User: The target is Gp71: MVFNSNPNRHARPKPAARRTSRVGRSVWRCLTMAVRITGEMNMDTVFAGDWLMSVCHGASHAAGWWNTPDGRDIADLIRNPASAVERMLAGALVAQKIALAHSELSEALEGHRKGLMDDHLPHRPMIEVELADAIIRIADLAGALNLDLGGAIAEKLAYNANRADHKPENRAKEGGKAY
The starting minibinder is: MTKEEREDYREARKILRRIMRFKERNGLTFDEARAIARNLQRNGYLPVDFSEEELKAIFAELAR

Folding the sequences together gives this model.
Amino acid sequence: MVFNSNPNRHARPKPAARRTSRVGRSVWRCLTMAVRITGEMNMDTVFAGDWLMSVCHGASHAAGWWNTPDGRDIADLIRNPASAVERMLAGALVAQKIALAHSELSEALEGHRKGLMDDHLPHRPMIEVELADAIIRIADLAGALNLDLGGAIAEKLAYNANRADHKPENRAKEGGKAY
Amino acid sequence: MTKEEREDYREARKILRRIMRFKERNGLTFDEARAIARNLQRNGYLPVDFSEEELKAIFAELAR
Repeated sequence: MVFNSNPNRHARPKPAARRTSRVGRSVWRCLTMAVRITGEMNMDTVFAGDWLMSVCHGASHAAGWWNTPDGRDIADLIRNPASAVERMLAGALVAQKIALAHSELSEALEGHRKGLMDDHLPHRPMIEVELADAIIRIADLAGALNLDLGGAIAEKLAYNANRADHKPENRAKEGGKAY
Repeated sequence: MTKEEREDYREARKILRRIMRFKERNGLTFDEARAIARNLQRNGYLPVDFSEEELKAIFAELAR
């Protein structure tokens, strides 16, 4: 009957009955309720996260990082693998992109430990550039996967703001933990 | 349109107006603002999905 999450949609078009829209109204109402329940998502954070994601993935795609030499869209393959082999390949490619973000964080740690400036942007500390590189890779991957990155950030920030162990007053009571 | 459909359209346009204000405050292009709107639609933030032509028309209207 999951197929039939759509029967009324087929019989009578609804504003939210398109492919993404088949569940769009339900998801939208759930997200609105979550904002009100969890102490409010900042919608500017949603917009900013989505903007960064679109810029980073757009630049990466324009540079050819998401295309085979014959023009096949690798991001689409990852989202819509057509075979068991393609599903395995998609999994490996996502893991590779995650590992590359890890490598940027490792470079950030090295730059921090040694107090280094960046080789290519020498007016910036290496940690600043390597953290930026990690964020660019993360945002690029999120765009390729069509993830709700901005929404996830905003929701998690709202959730964290309401947890007792994240409030400054409770951290101070717990022996003066700095973080 | 039903009362529910009018309300959904009104709410969706309020969200698009917030995107337009964000664009203006931060110097985004219209292409970037529409990309944000498309992402929100895909992720179910809007009760009404707009075509690319409709997004262009609405943002043009909101910019006046």
Where do they meet?

Model: Two binder helices cover the target's aromatic Phe47 and Trp51. The following loop reaches target Trp28 and Asp148, while acidic residues early in the binder pair with target Arg25 and Arg29. All structures and binding effects here are computed and would need experimental confirmation.

User: For the first trial, would you label Asn26→Phe + Tyr45→Arg a gain, a loss or neutral for binding?

Model: Neutral, as predicted. Binder Phe26 rests on target Trp51, as the asparagine does. In the loop, Arg45 trades tyrosine's hydrogen bond to target Asp148 for a salt bridge, but loses a backbone hydrogen bond to target Trp28. The starting design remains the parent sequence, the best so far.

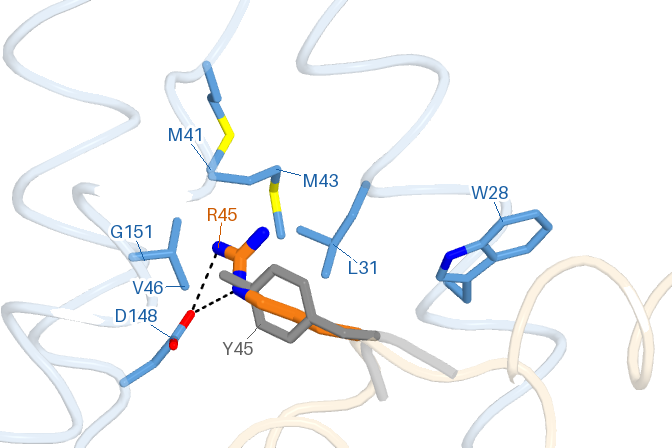
Tyr45→Arg near target Trp28, Leu31 and Asp148, with the old side chain gray, the new one orange and target residues blue. In every panel, a dashed line is a polar contact in that particular model; the text goes by what most predictions agree on, which may be fewer bonds.

User: Classify Glu32→Tyr + Pro47→Asp: enhancing, neutral or detrimental?

Model: Strongly detrimental, by prediction. In the parent sequence, Glu32 lies against target Trp51 and Pro47 against target Trp28. The variant has no reliable placement. Losing proline's rigidity may loosen the loop, or tyrosine may crowd the second helix's contact. Neither change is kept.

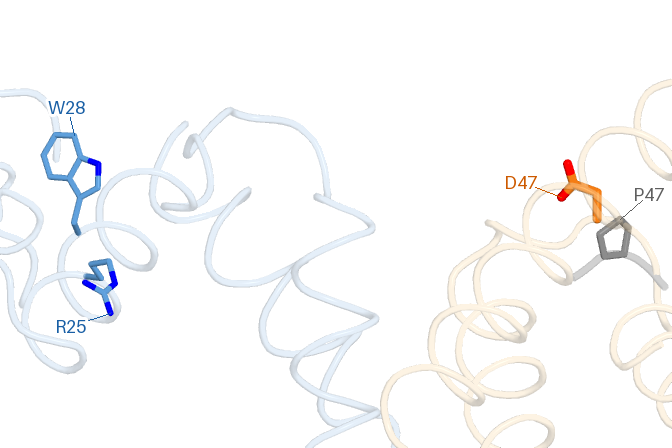
Pro47→Asp near target Arg25 and Trp28.

User: Could Arg18→Ala + Tyr45→Arg weaken the interaction?

Model: Unlikely; it is predicted to strengthen it. Binder Ala18 gives up arginine's contact with target Met43 but still touches target Phe47, and Arg45 again pairs with target Asp148. A small nonpolar residue may suit that greasy patch better than a long charged one, though neither change is tested alone. This becomes the parent sequence.

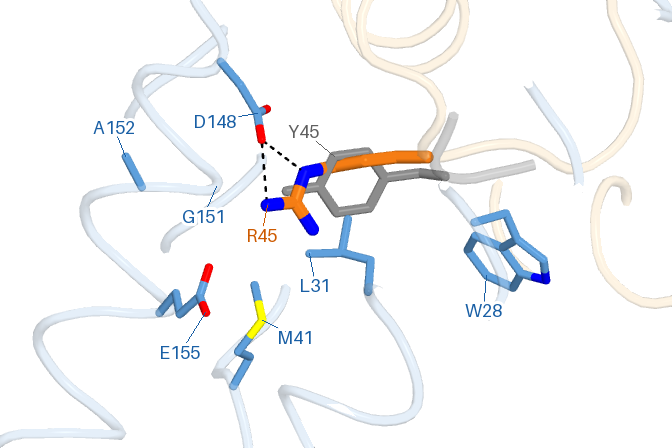
Tyr45→Arg among target Trp28, Asp148 and Glu155.

User: Is Asp8→Lys + Pro47→Arg a gain, a loss or neutral?

Model: A predicted loss. Binder Asp8 has salt bridges to target Arg25 and Arg29, and Pro47 leans on target Trp28. Neither replacement holds a steady contact, and the binder moves. Added positive charge is probably unwelcome near those arginines. The parent sequence stays.

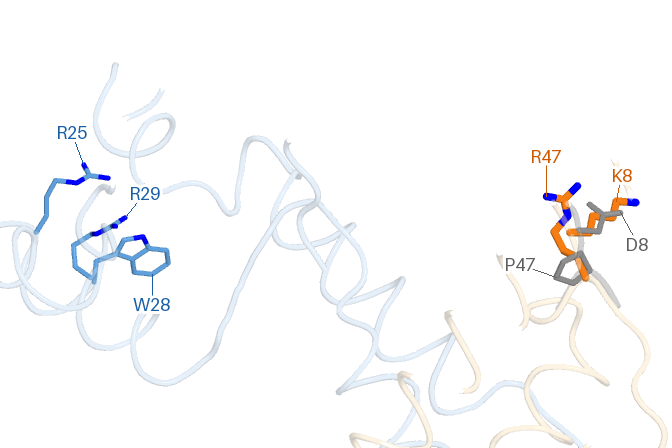
Asp8→Lys + Pro47→Arg near target Arg25, Trp28 and Arg29.

User: How would you classify Leu40→Trp + Arg45→His?

Model: Highly detrimental in the model, with no trustworthy bound arrangement. Binder Leu40 only grazes target Val46, Phe47 and Asp50, yet tryptophan may be too bulky there. Histidine, shorter and mostly uncharged, is a poor substitute for Arg45's salt bridge to target Asp148. Both changes are dropped.

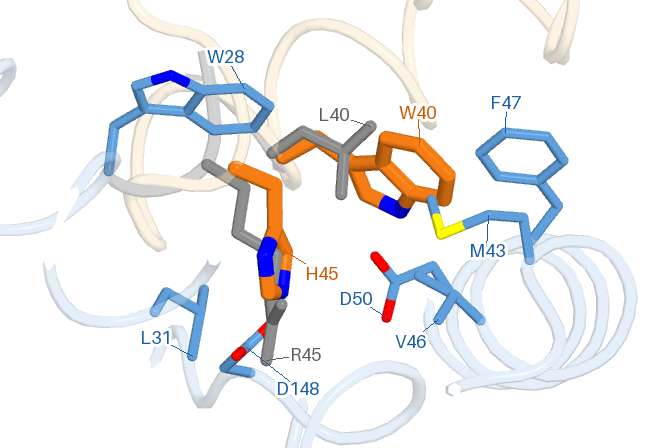
Leu40→Trp + Arg45→His, overlaid on the parent sequence's pose, near target Val46, Phe47 and Asp148.

User: Could Ile36→Leu + Arg45→Leu weaken binding?

Model: Yes, it is expected to weaken it greatly, and the binder's position becomes uncertain. Binder Ile36 nestles against target Phe47, Asp50 and Trp51, where leucine's different branching may fit less well. Leu45 cannot form a salt bridge with target Asp148. Either could be responsible, and neither is kept.

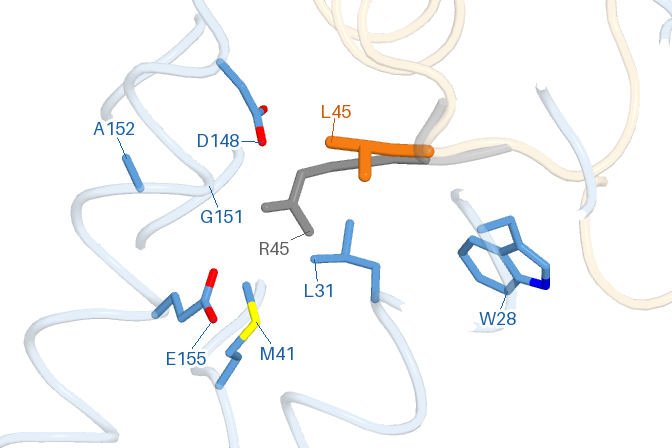
Arg45→Leu, overlaid on the parent sequence's pose, near target Asp148 and Glu155.

User: What label does Leu40→Tyr + Arg45→Tyr get: gain, loss or neutral?

Model: A large predicted loss. The binder shifts, with Tyr40 pressing on target Val46 and Phe47, and both Tyr45 and Asn43 hydrogen bonding to target Asp148. These contacts apparently do not make up for the missing salt bridge or the added bulk. The parent sequence stands.

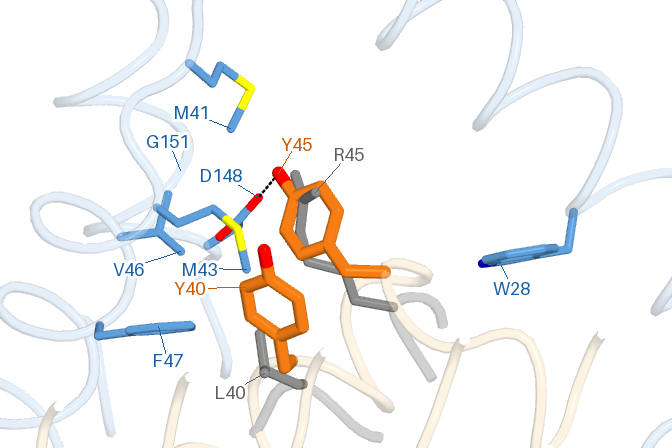
Leu40→Tyr + Arg45→Tyr near target Val46, Phe47 and Asp148.

User: Is Ala18→Arg + Asn43→Met enhancing, neutral or detrimental?

Model: Severely detrimental, by prediction, leaving no dependable pose. Binder position 18 regains a long charged side chain beside target Phe47, while Asn43, which touches target Asp148, loses its polar amide. The starting design docks with arginine at 18, so that change alone seems an incomplete explanation. Both are discarded.

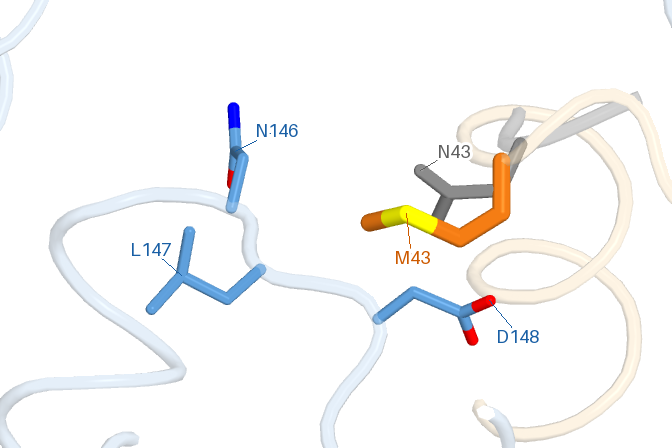
Asn43→Met near target Asn146, Leu147 and Asp148.

User: Might Leu28→Met + Ser51→Glu weaken the interaction?

Model: Unlikely; the modelled binding improves. Binder Met28 keeps leucine's contact with target Trp51. Where Ser51 has no steady partner, Glu51 reaches target Arg18 and forms a salt bridge. Elsewhere, binder Glu4 pairs with target Arg25, and binder Asn39 gains contact with target Met53 and a hydrogen bond to the target's Leu147 backbone. The pair shares the credit and enters the parent sequence.

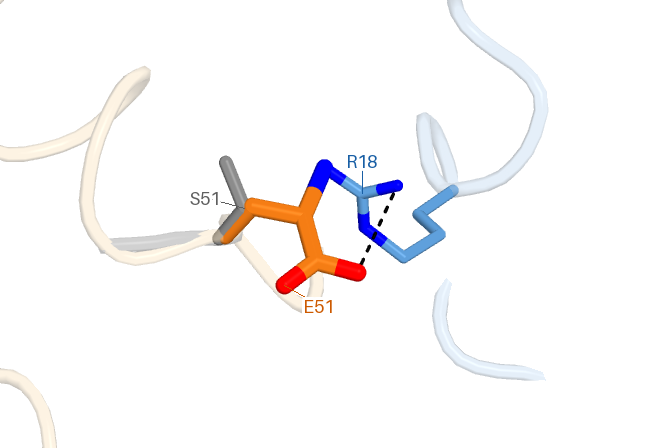
Ser51→Glu near target Arg18, with the old binder overlaid on the new pose.

User: Gain, loss or neutral for Glu4→Asp + Ile19→Met?

Model: Neutral in the prediction. Binder Asp4 preserves the salt bridge to target Arg25, and Met19 takes over isoleucine's contact with target Phe47, so both keep their chemistry. As the binder shifts, Arg45 gains a salt bridge to target Glu155, but Ile36 leaves target Phe47 and other contacts lapse. The parent sequence is unchanged.

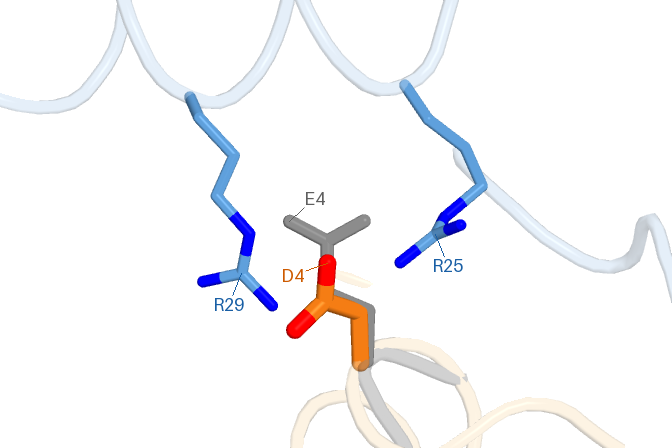
Glu4→Asp near target Arg25 and Arg29, with the old binder overlaid on the new pose.

User: Classify the effect of Leu40→Gln + Glu51→Asp on affinity.

Model: Detrimental, as computed. Binder Gln40 meets target Phe47 and hydrogen bonds to target Asp50, but the pose moves and binder Asn39 loses its own bond to that aspartate, so the new bond may be only an exchange. The shorter Asp51 does not retain the salt bridge to target Arg18. Neither change carries forward.

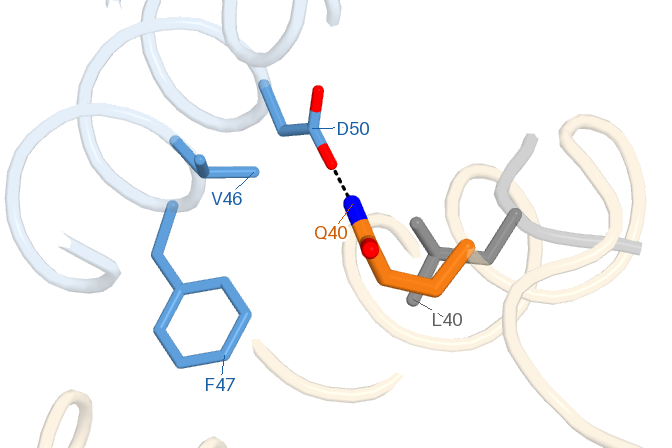
Leu40→Gln near target Val46, Phe47 and Asp50.

User: Could Arg10→Tyr + Leu46→Ile weaken binding?

Model: Unlikely; stronger binding is predicted. Binder position 10 has no steady target contact before or after, and Ile46 loses leucine's faint touch on target Trp28, so their own contacts don't explain it. The effect may be indirect: the binder resettles, bringing Asp8 to target Arg36, Ile15 onto target Phe47 and Leu40 onto target Val46, while Glu4 leaves target Arg25. This is the new parent sequence.

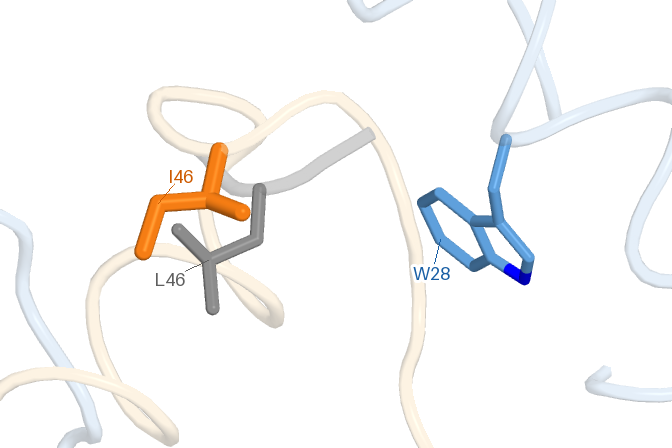
Leu46→Ile near target Trp28.

User: Would you call Arg42→Glu + Glu51→Val a gain, a loss or neutral?

Model: A heavy predicted loss. Binder Arg42 hydrogen bonds to target Asn146, whereas Glu42 merely brushes target Lys14 and Arg19. The binder shifts, and Ile15 and Leu40 lose their new nonpolar contacts. Binder Glu51 already lacks a steady partner in this parent sequence, as does valine, so the charge reversal at 42 is the likelier cause, though unproven. Both changes are dropped.

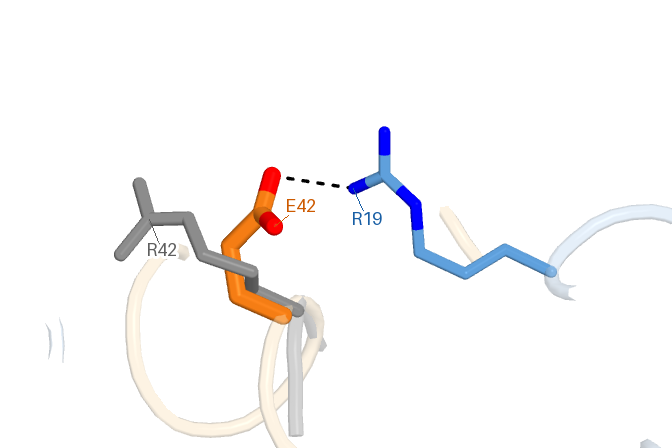
Arg42→Glu near target Arg19, with the old binder overlaid on the new pose.

User: Where does Phe22→Trp + Glu32→Ile fall: enhancing, neutral or detrimental?

Model: Strongly detrimental in the model. Binder Trp22 touches the same target residues as phenylalanine: Asp44, Phe47, Ala48 and Trp51. Ile32 still meets target Trp51 but cannot make glutamate's hydrogen bond to it. Binder Ile15 and Ile36 both come off target Phe47, perhaps because the larger ring displaces the helices. The parent sequence stays.

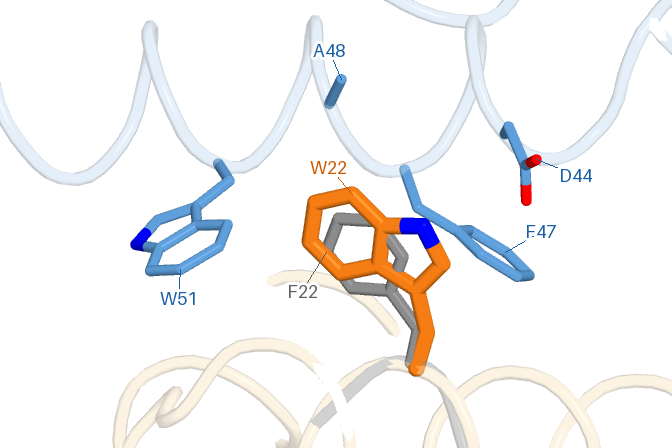
Phe22→Trp among target Asp44, Phe47, Ala48 and Trp51, with the old binder overlaid on the new pose.

User: Could Arg45→Tyr + Glu51→Asp weaken the interaction?

Model: Yes, a large weakening is predicted. Binder Arg45 now forms salt bridges with target Asp148 and Glu155 and hydrogen bonds to the target backbone at Val35 and Arg36. Tyrosine offers only a hydrogen bond to Asp148 and contact with target Met41, and the pose shifts. Binder Asp51 just skims target Arg18 and Arg19, so losing Arg45's network probably matters more. Neither change is kept.

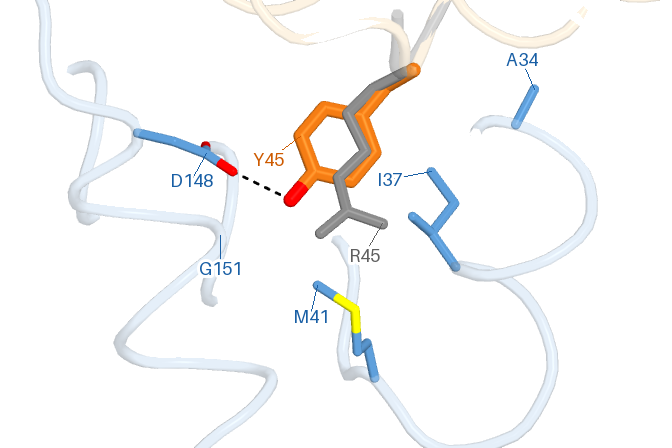
Arg45→Tyr near target Ile37, Met41 and Asp148, with the old binder overlaid on the new pose.

User: Which design is best overall?

Model: The one combining Arg10→Tyr + Arg18→Ala + Leu28→Met + Tyr45→Arg + Leu46→Ile + Ser51→Glu. It is predicted to bind far better than the start, with a confidently modelled interface.
Its sequence is: MTKEEREDYYEARKILRAIMRFKERNGMTFDEARAIARNLQRNGRIPVDFEEEELKAIFAELAR

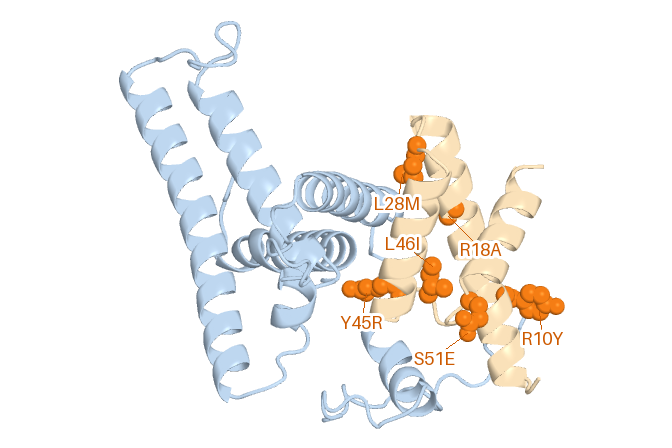
The final complex, with the target pale blue, the binder pale orange and side chains that differ from the start as orange spheres.

User: What does this target want from a binder?

Model: The predictions favor a snug, mostly nonpolar cover for target Phe47 and Trp51, supplied by binder Ile15, Ala18, Ile19, Phe22, Met28, Ile36 and Leu40, with Glu32 hydrogen bonding to Trp51.

Around it, they favor arginine at binder position 45, between target Asp148 and Glu155, and hydrogen bonders at 39, 42 and 43 for target Asp50, Asn146 and Leu147. Complementary charges line the rim: binder Asp8 with target Arg36, binder Asp49 with target Arg25, and binder Arg25 with target Asp44.

They disfavor larger rings at binder positions 22 and 40, charge reversals at 8 and 42, and replacing Glu32, Arg45 or Pro47. Because every trial pairs two changes, each single-position preference remains an inference.